User: The target is a bacterial DUF4258 domain-containing protein: MNCATIRFSRHAFERMFERGLSPALIEQSIATAEPIKAYPDDRPYPSVLLLAFHRQTPVHLVVARDPVTENCVVVTVYIPDAKRWHEDFKTRRDQ

The starting nanobody, numbered sequentially along its chain, is: QVQLQESGGGLVQAGGSLRLSCAGSGRTVIFNLMAWFRQAPGKEREFVSSIDWSGTYIVYRDSVKGRFTIARDNAANAVYLQMNSLKPEDTAVYYCAAVRSSIGKTYWGQGTQVTVSS

Folding the sequences together gives this model.
Amino acid sequence: MNCATIRFSRHAFERMFERGLSPALIEQSIATAEPIKAYPDDRPYPSVLLLAFHRQTPVHLVVARDPVTENCVVVTVYIPDAKRWHEDFKTRRDQ
Amino acid sequence: QVQLQESGGGLVQAGGSLRLSCAGSGRTVIFNLMAWFRQAPGKEREFVSSIDWSGTYIVYRDSVKGRFTIARDNAANAVYLQMNSLKPEDTAVYYCAAVRSSIGKTYWGQGTQVTVSS
């Protein structure tokens, strides 16, 4: 995903401290991430669920992107739970 | 083992200032992100401010913007919080927190008490 700028919401920083994730890791993840779900109706801008791997650890990021300016806001981040996601971390397991 | 140690807390009258400091012991761990959290009695711990290694990502809780300034000294592996125009509602135990550049755990200090009297 291409971002002209990257900002972090306060919620995203709180999640980063909960999971031991740094801005450097998140910036690298956005640059190499695979989009796995779109949320086109999100406000104020559409958001995307991104999947990246740091070494072998999956990281999910929800990023909102202004389609005009390409400014990005990291809305939230987490480590996907293998109990809730298939081994590719792209598809949720049936509940 | 890395421990974070806060200092600079104390008792101050409303309108006064304090400067908090936090440094990691051992100096074997480089922190990419450092932050201050606070917790008042009977309340959940809340985010106050954070700063990354380069100073690109500086964030403040809305209620402290313009009054508090976060800074870091990368050579000393330390973070500071300059707190101006203090209010009684700023009374809390202030905790330092830090994260390394790689995925891992968050490191927490033991806290320093800040008390703002009217």

Advisor: Every structure here is a computed model, and every effect on binding is a prediction drawn from such models.

User: The first step puts tryptophan in place of the binder's Tyr57, in CDR2. The tyrosine lies against target Phe8, Pro23 and Glu27, hydrogen-bonding to the glutamate. What happens?

Advisor: The variant ranks far lower, with no reliable model of the complex. Tryptophan is bulkier and lacks the hydroxyl, so it probably cannot keep both the fit and the bond.

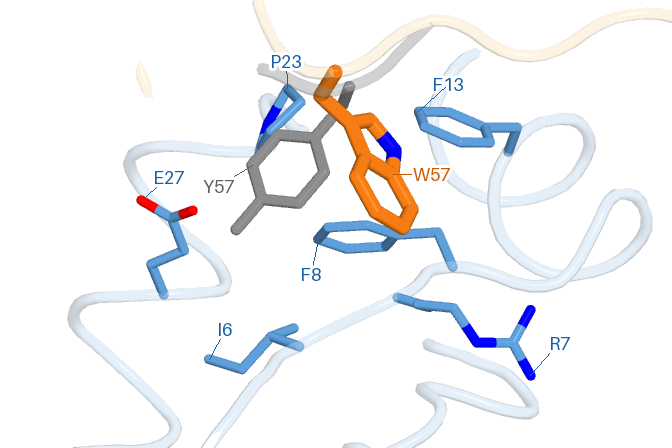
Tryptophan in place of Tyr57, overlaid on the parent pose near Phe8, Pro23 and Glu27, with the old side chain gray, the new one orange and target residues blue. In every panel, a dashed line is a polar contact in that particular model; the text goes by what most predictions agree on, which may be fewer bonds.

User: What about leucine in place of Val99, a CDR3 residue touching target Phe17, Gly20, Leu21 and Ser22?

Advisor: Predicted binding is weaker, and the pose becomes uncertain. Leucine is also hydrophobic, but its longer reach may crowd this target loop.

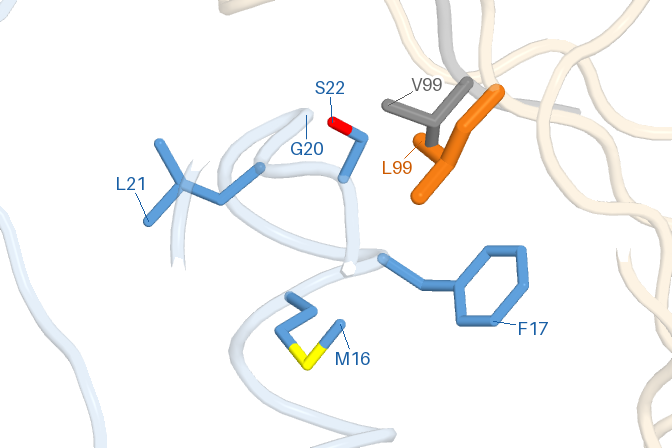
Leucine in place of Val99, near target Phe17, Gly20, Leu21 and Ser22.

User: Ser50 in CDR2 sits against the target's helical Phe17. How does valine do there?

Advisor: It ranks much worse and finds no dependable pose. A greasy side chain might seem suited to an aromatic neighbor, but there may be no room for a branch.

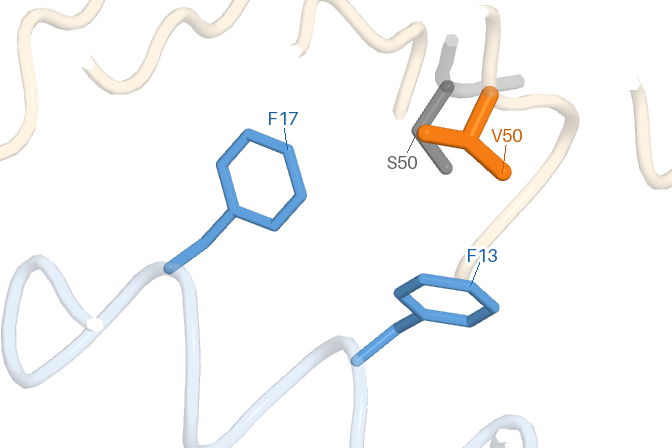
Valine in place of Ser50, near target Phe13 and Phe17.

User: And lysine in place of Thr106? This CDR3 threonine touches target Phe17 and hydrogen-bonds to its backbone.

Advisor: That is expected to hurt badly, and the complex is not modeled with confidence. A long, charged chain is unlikely to reproduce threonine's short-range bond.

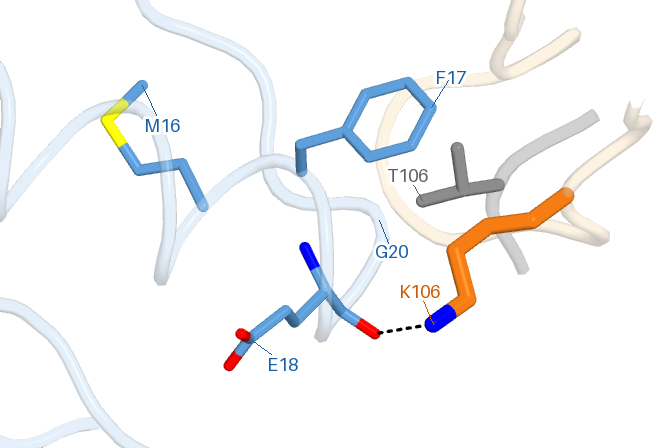
Lysine in place of Thr106, near target Met16, Phe17 and Glu18.

User: Next come arginine in place of Tyr57, the partner of target Glu27, and serine in place of Ala98, which grazes target Phe17 from CDR3.

Advisor: The pair ranks far lower, without a trustworthy pose. Arginine could in principle pair with glutamate, but gives up the ring beside target Phe8 and Pro23. Either replacement could be responsible.

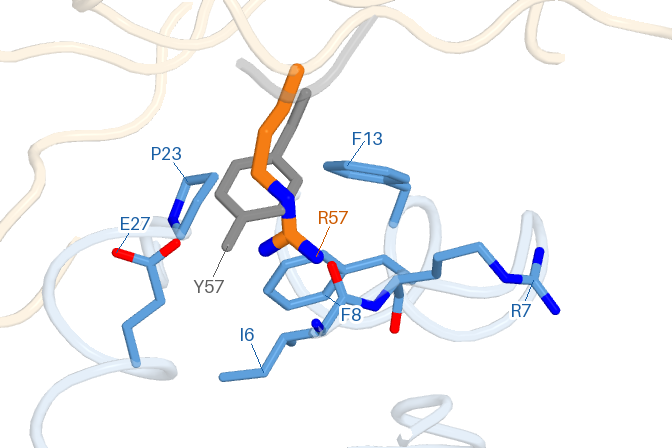
Arginine in place of Tyr57, overlaid on the parent pose near target Phe8, Pro23 and Glu27.

User: Take arginine in place of Ser50, beside target Phe17, with phenylalanine in place of Ile103. That CDR3 isoleucine touches target Leu21, Leu25, His54 and Thr57.

Advisor: Predicted binding is much weaker, and the placement is unsure. Both add bulk at the interface, so crowding is plausible, though their effects cannot be separated.

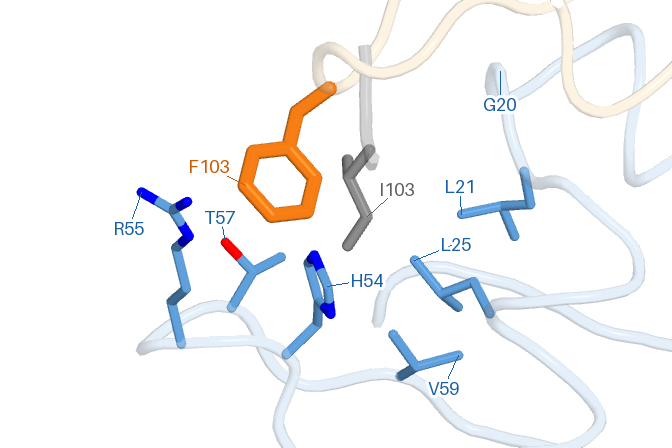
Phenylalanine in place of Ile103, overlaid on the parent pose near target Leu21, Leu25, His54 and Thr57.

User: What does glutamine in place of Ser50 do on its own, at that same Phe17 contact?

Advisor: It ranks far worse, with no settled pose. Since polar glutamine and nonpolar valine both hurt, size looks like the constraint.

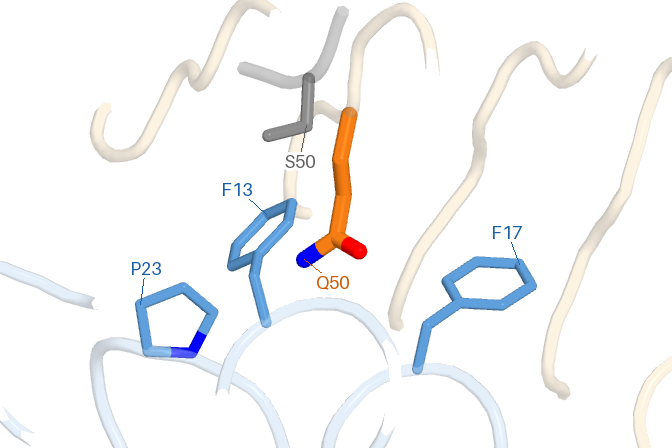
Glutamine in place of Ser50, near target Phe13 and Phe17.

User: Lys105 in CDR3 only brushes target Gly20. What if arginine takes its place?

Advisor: The variant is predicted to bind more weakly, and its pose is doubtful. The charge is unchanged, and so marginal a contact does not explain the result.

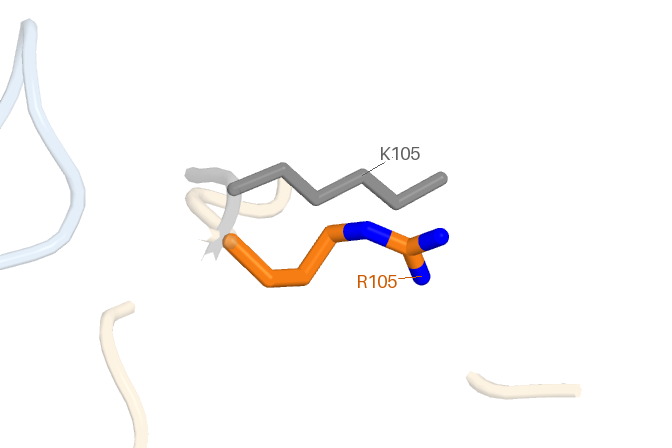
Arginine in place of Lys105, with no target residue close enough to draw.

User: Now tyrosine in place of Gly104, whose backbone in CDR3 hydrogen-bonds to that of target Gly20.

Advisor: This ranks higher and becomes the parent sequence, which until now has been the starting design. Tyr104 lies against target Leu21, Leu25, His54 and Thr57, hydrogen-bonding to both the side chain and backbone of His54. The binder's Ile103 gives up Leu21, Leu25 and His54, while its Asp52 gains contact with target Pro23 and its Ser101 side chain bonds to target Ser22. Tyrosine seems to take over isoleucine's patch and add polar anchoring that isoleucine's side chain cannot offer.

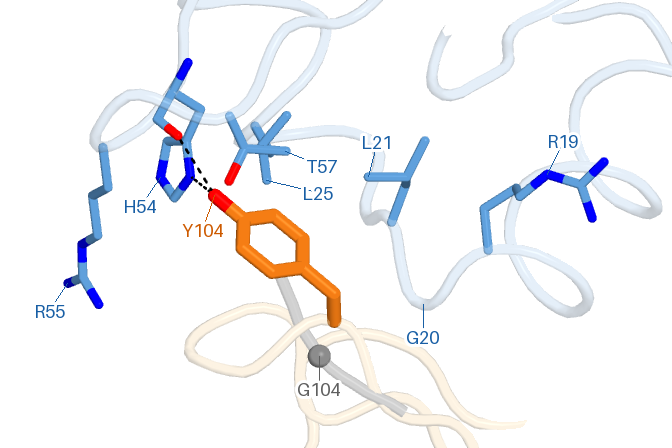
Tyrosine in place of Gly104, near target Leu21, Leu25, His54 and Thr57.

User: The next step puts phenylalanine in place of Val59, which touches target Phe13 from CDR2, and alanine in place of Ser101, which touches target Leu21 and bonds to Ser22.

Advisor: Predicted binding is stronger, and both join the parent sequence. Phe59 reaches target Arg10 as well as Phe13, and the binder's framework Phe47 gains contact with target Phe13 and Phe17. Ala101 loses the hydrogen bond and only skims target Gly20 and Ser22. A fuller aromatic cluster may outweigh that loss, but neither replacement is tested alone.

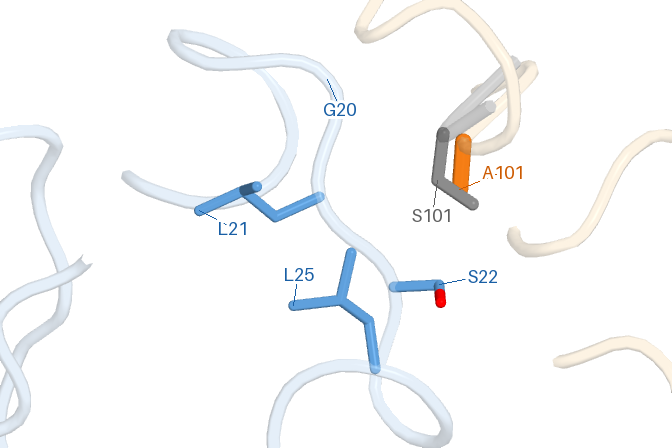
Alanine in place of Ser101, near target Gly20, Leu21 and Ser22.

User: How about valine in place of Tyr57 together with lysine in place of Thr106? The old residues bond to target Glu27 and the Phe17 backbone, respectively.

Advisor: They rank far below the parent sequence and yield no credible pose. Both hydrogen-bonding hydroxyls are gone. Lysine already hurts alone, so valine's share is unknown.

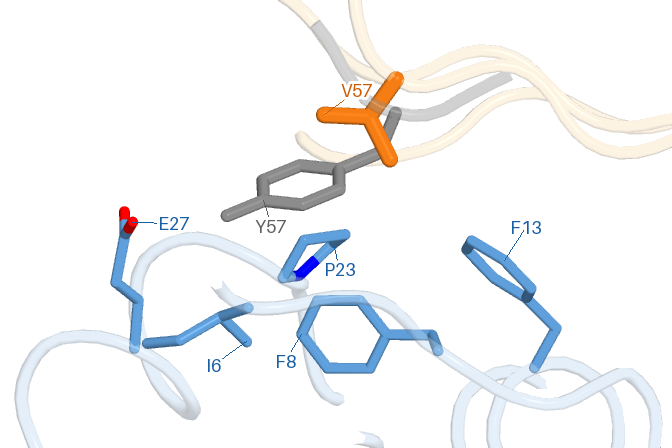
Valine in place of Tyr57, overlaid on the parent pose near target Phe8, Pro23 and Glu27.

User: Leu33 in CDR1 nestles among target Phe13, Met16, Phe17 and Pro23. What does glutamine do in its place?

Advisor: It is predicted to bind far more weakly, with no reliable placement. Glutamine is similar in size, but burying its amide among nonpolar side chains is probably costly.

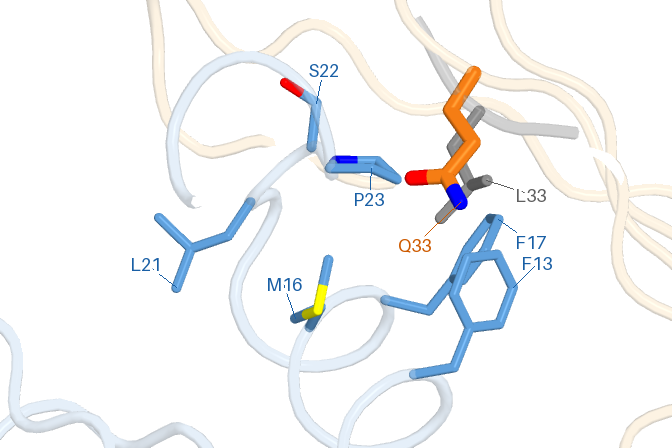
Glutamine in place of Leu33, near target Phe13, Met16, Phe17 and Pro23.

User: Consider tryptophan in place of Leu33, in that same pocket, with glycine in place of Tyr104, the partner of target His54.

Advisor: This ranks much lower, and the pose is unresolved. Glycine undoes an earlier gain and tryptophan may overfill the pocket, but the step does not tell them apart.

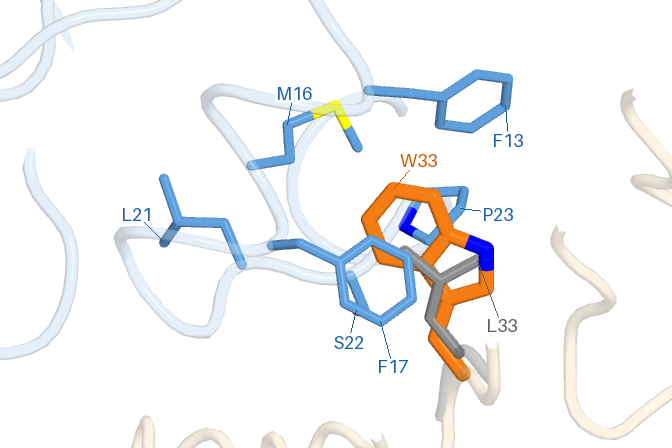
Tryptophan in place of Leu33, near target Phe13, Met16, Phe17 and Pro23.

User: And proline in place of Leu33 with asparagine in place of Ser50? Both old residues touch target Phe17.

Advisor: The combination is expected to hurt greatly, and no convincing complex emerges. Proline may distort the backbone and underfill the pocket, while asparagine is larger than serine. Either could account for it.

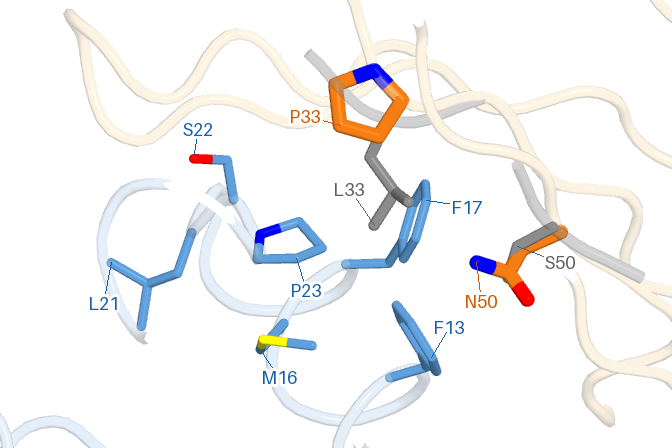
Proline in place of Leu33 and asparagine in place of Ser50, near target Phe13, Phe17 and Pro23.

User: Trp53 in CDR2 makes no consistent contact with the target. What happens with arginine in its place?

Advisor: It ranks better and enters the parent sequence. Arg53 has no lasting target contact either, so the contacts leave this gain unexplained.

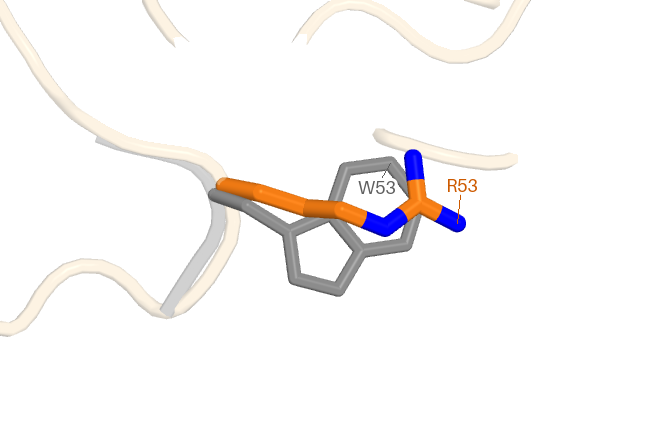
Arginine in place of Trp53, with no target residue close enough to draw.

User: What about aspartate in place of Asn32, which rests against target Ser22 from CDR1?

Advisor: Predicted binding is weaker. Asp32 makes only faint contact with Ser22. Its shape is much like asparagine's, so the added negative charge may be unwelcome here.

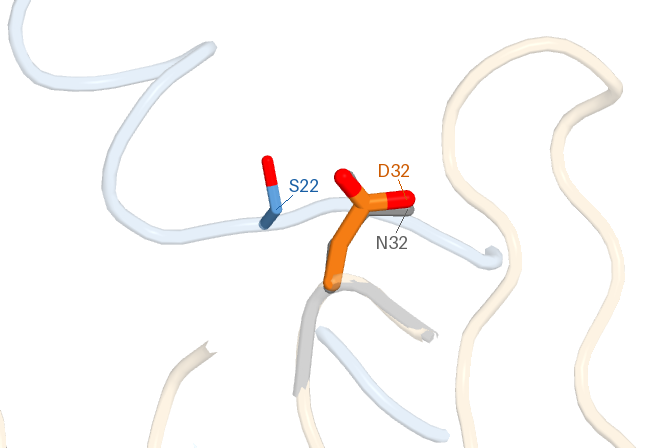
Aspartate in place of Asn32, near target Ser22.

User: And arginine in place of Thr56, a CDR2 residue with no regular target contact?

Advisor: It ranks about the same and is not kept. Arg56 forms a salt bridge with target Glu27, but competition from water and the cost of fixing a flexible side chain may cancel the benefit.

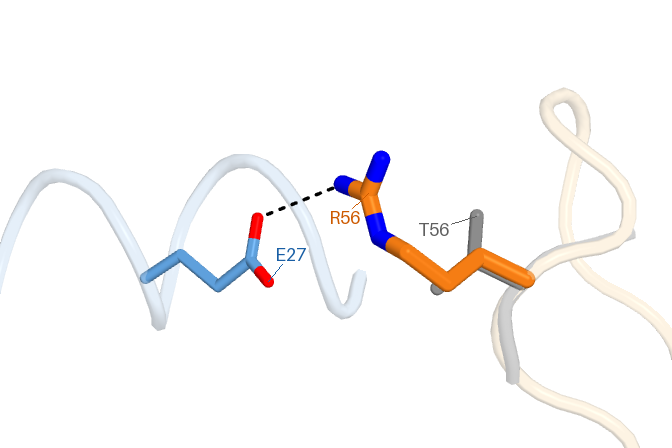
Arginine in place of Thr56, near target Glu27.

User: Which design ranks highest overall?

Advisor: The one carrying Arg53, Phe59, Ala101 and Tyr104. It ranks far higher than the start, and its interface is modeled with confidence: QVQLQESGGGLVQAGGSLRLSCAGSGRTVIFNLMAWFRQAPGKEREFVSSIDRSGTYIFYRDSVKGRFTIARDNAANAVYLQMNSLKPEDTAVYYCAAVRASIYKTYWGQGTQVTVSS

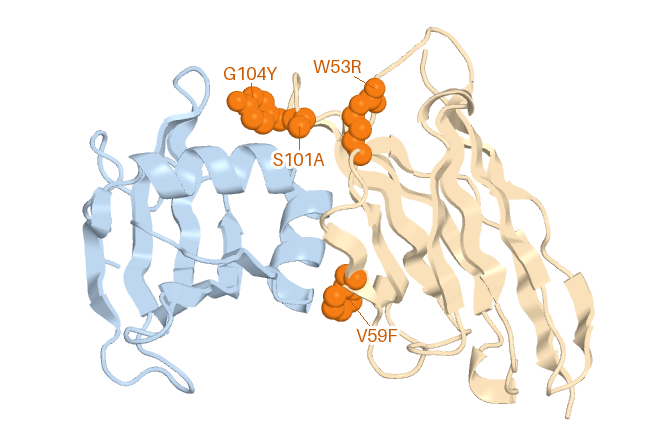
The whole final complex, with the target pale blue, the binder pale orange and side chains that differ from the start as orange spheres.

User: What does this target want from a binder?

Advisor: The predictions favor a close, largely hydrophobic fit around the target's helical Phe13 and Phe17. On the binder, that means nonpolar leucine at 33, small serine at 50 and compact valine at 99, supported by Ala35, Phe37, Phe47 and Ala97. Phenylalanine at 59 extends the cluster, though its gain is shared with Ala101.

Around that core, they favor side chains that combine surface contact with a hydrogen bond: Tyr57 to target Glu27, Tyr104 to target His54 and Thr106 to the target's Phe17 backbone. They also prefer arginine at 53 and lysine at 105, for reasons the contacts do not show.

They argue against extra bulk at binder positions 50 and 99, a polar residue at 33, negative charge at 32, and losing the hydroxyl at 57 or 106. An added salt bridge from 56 brings no clear predicted gain.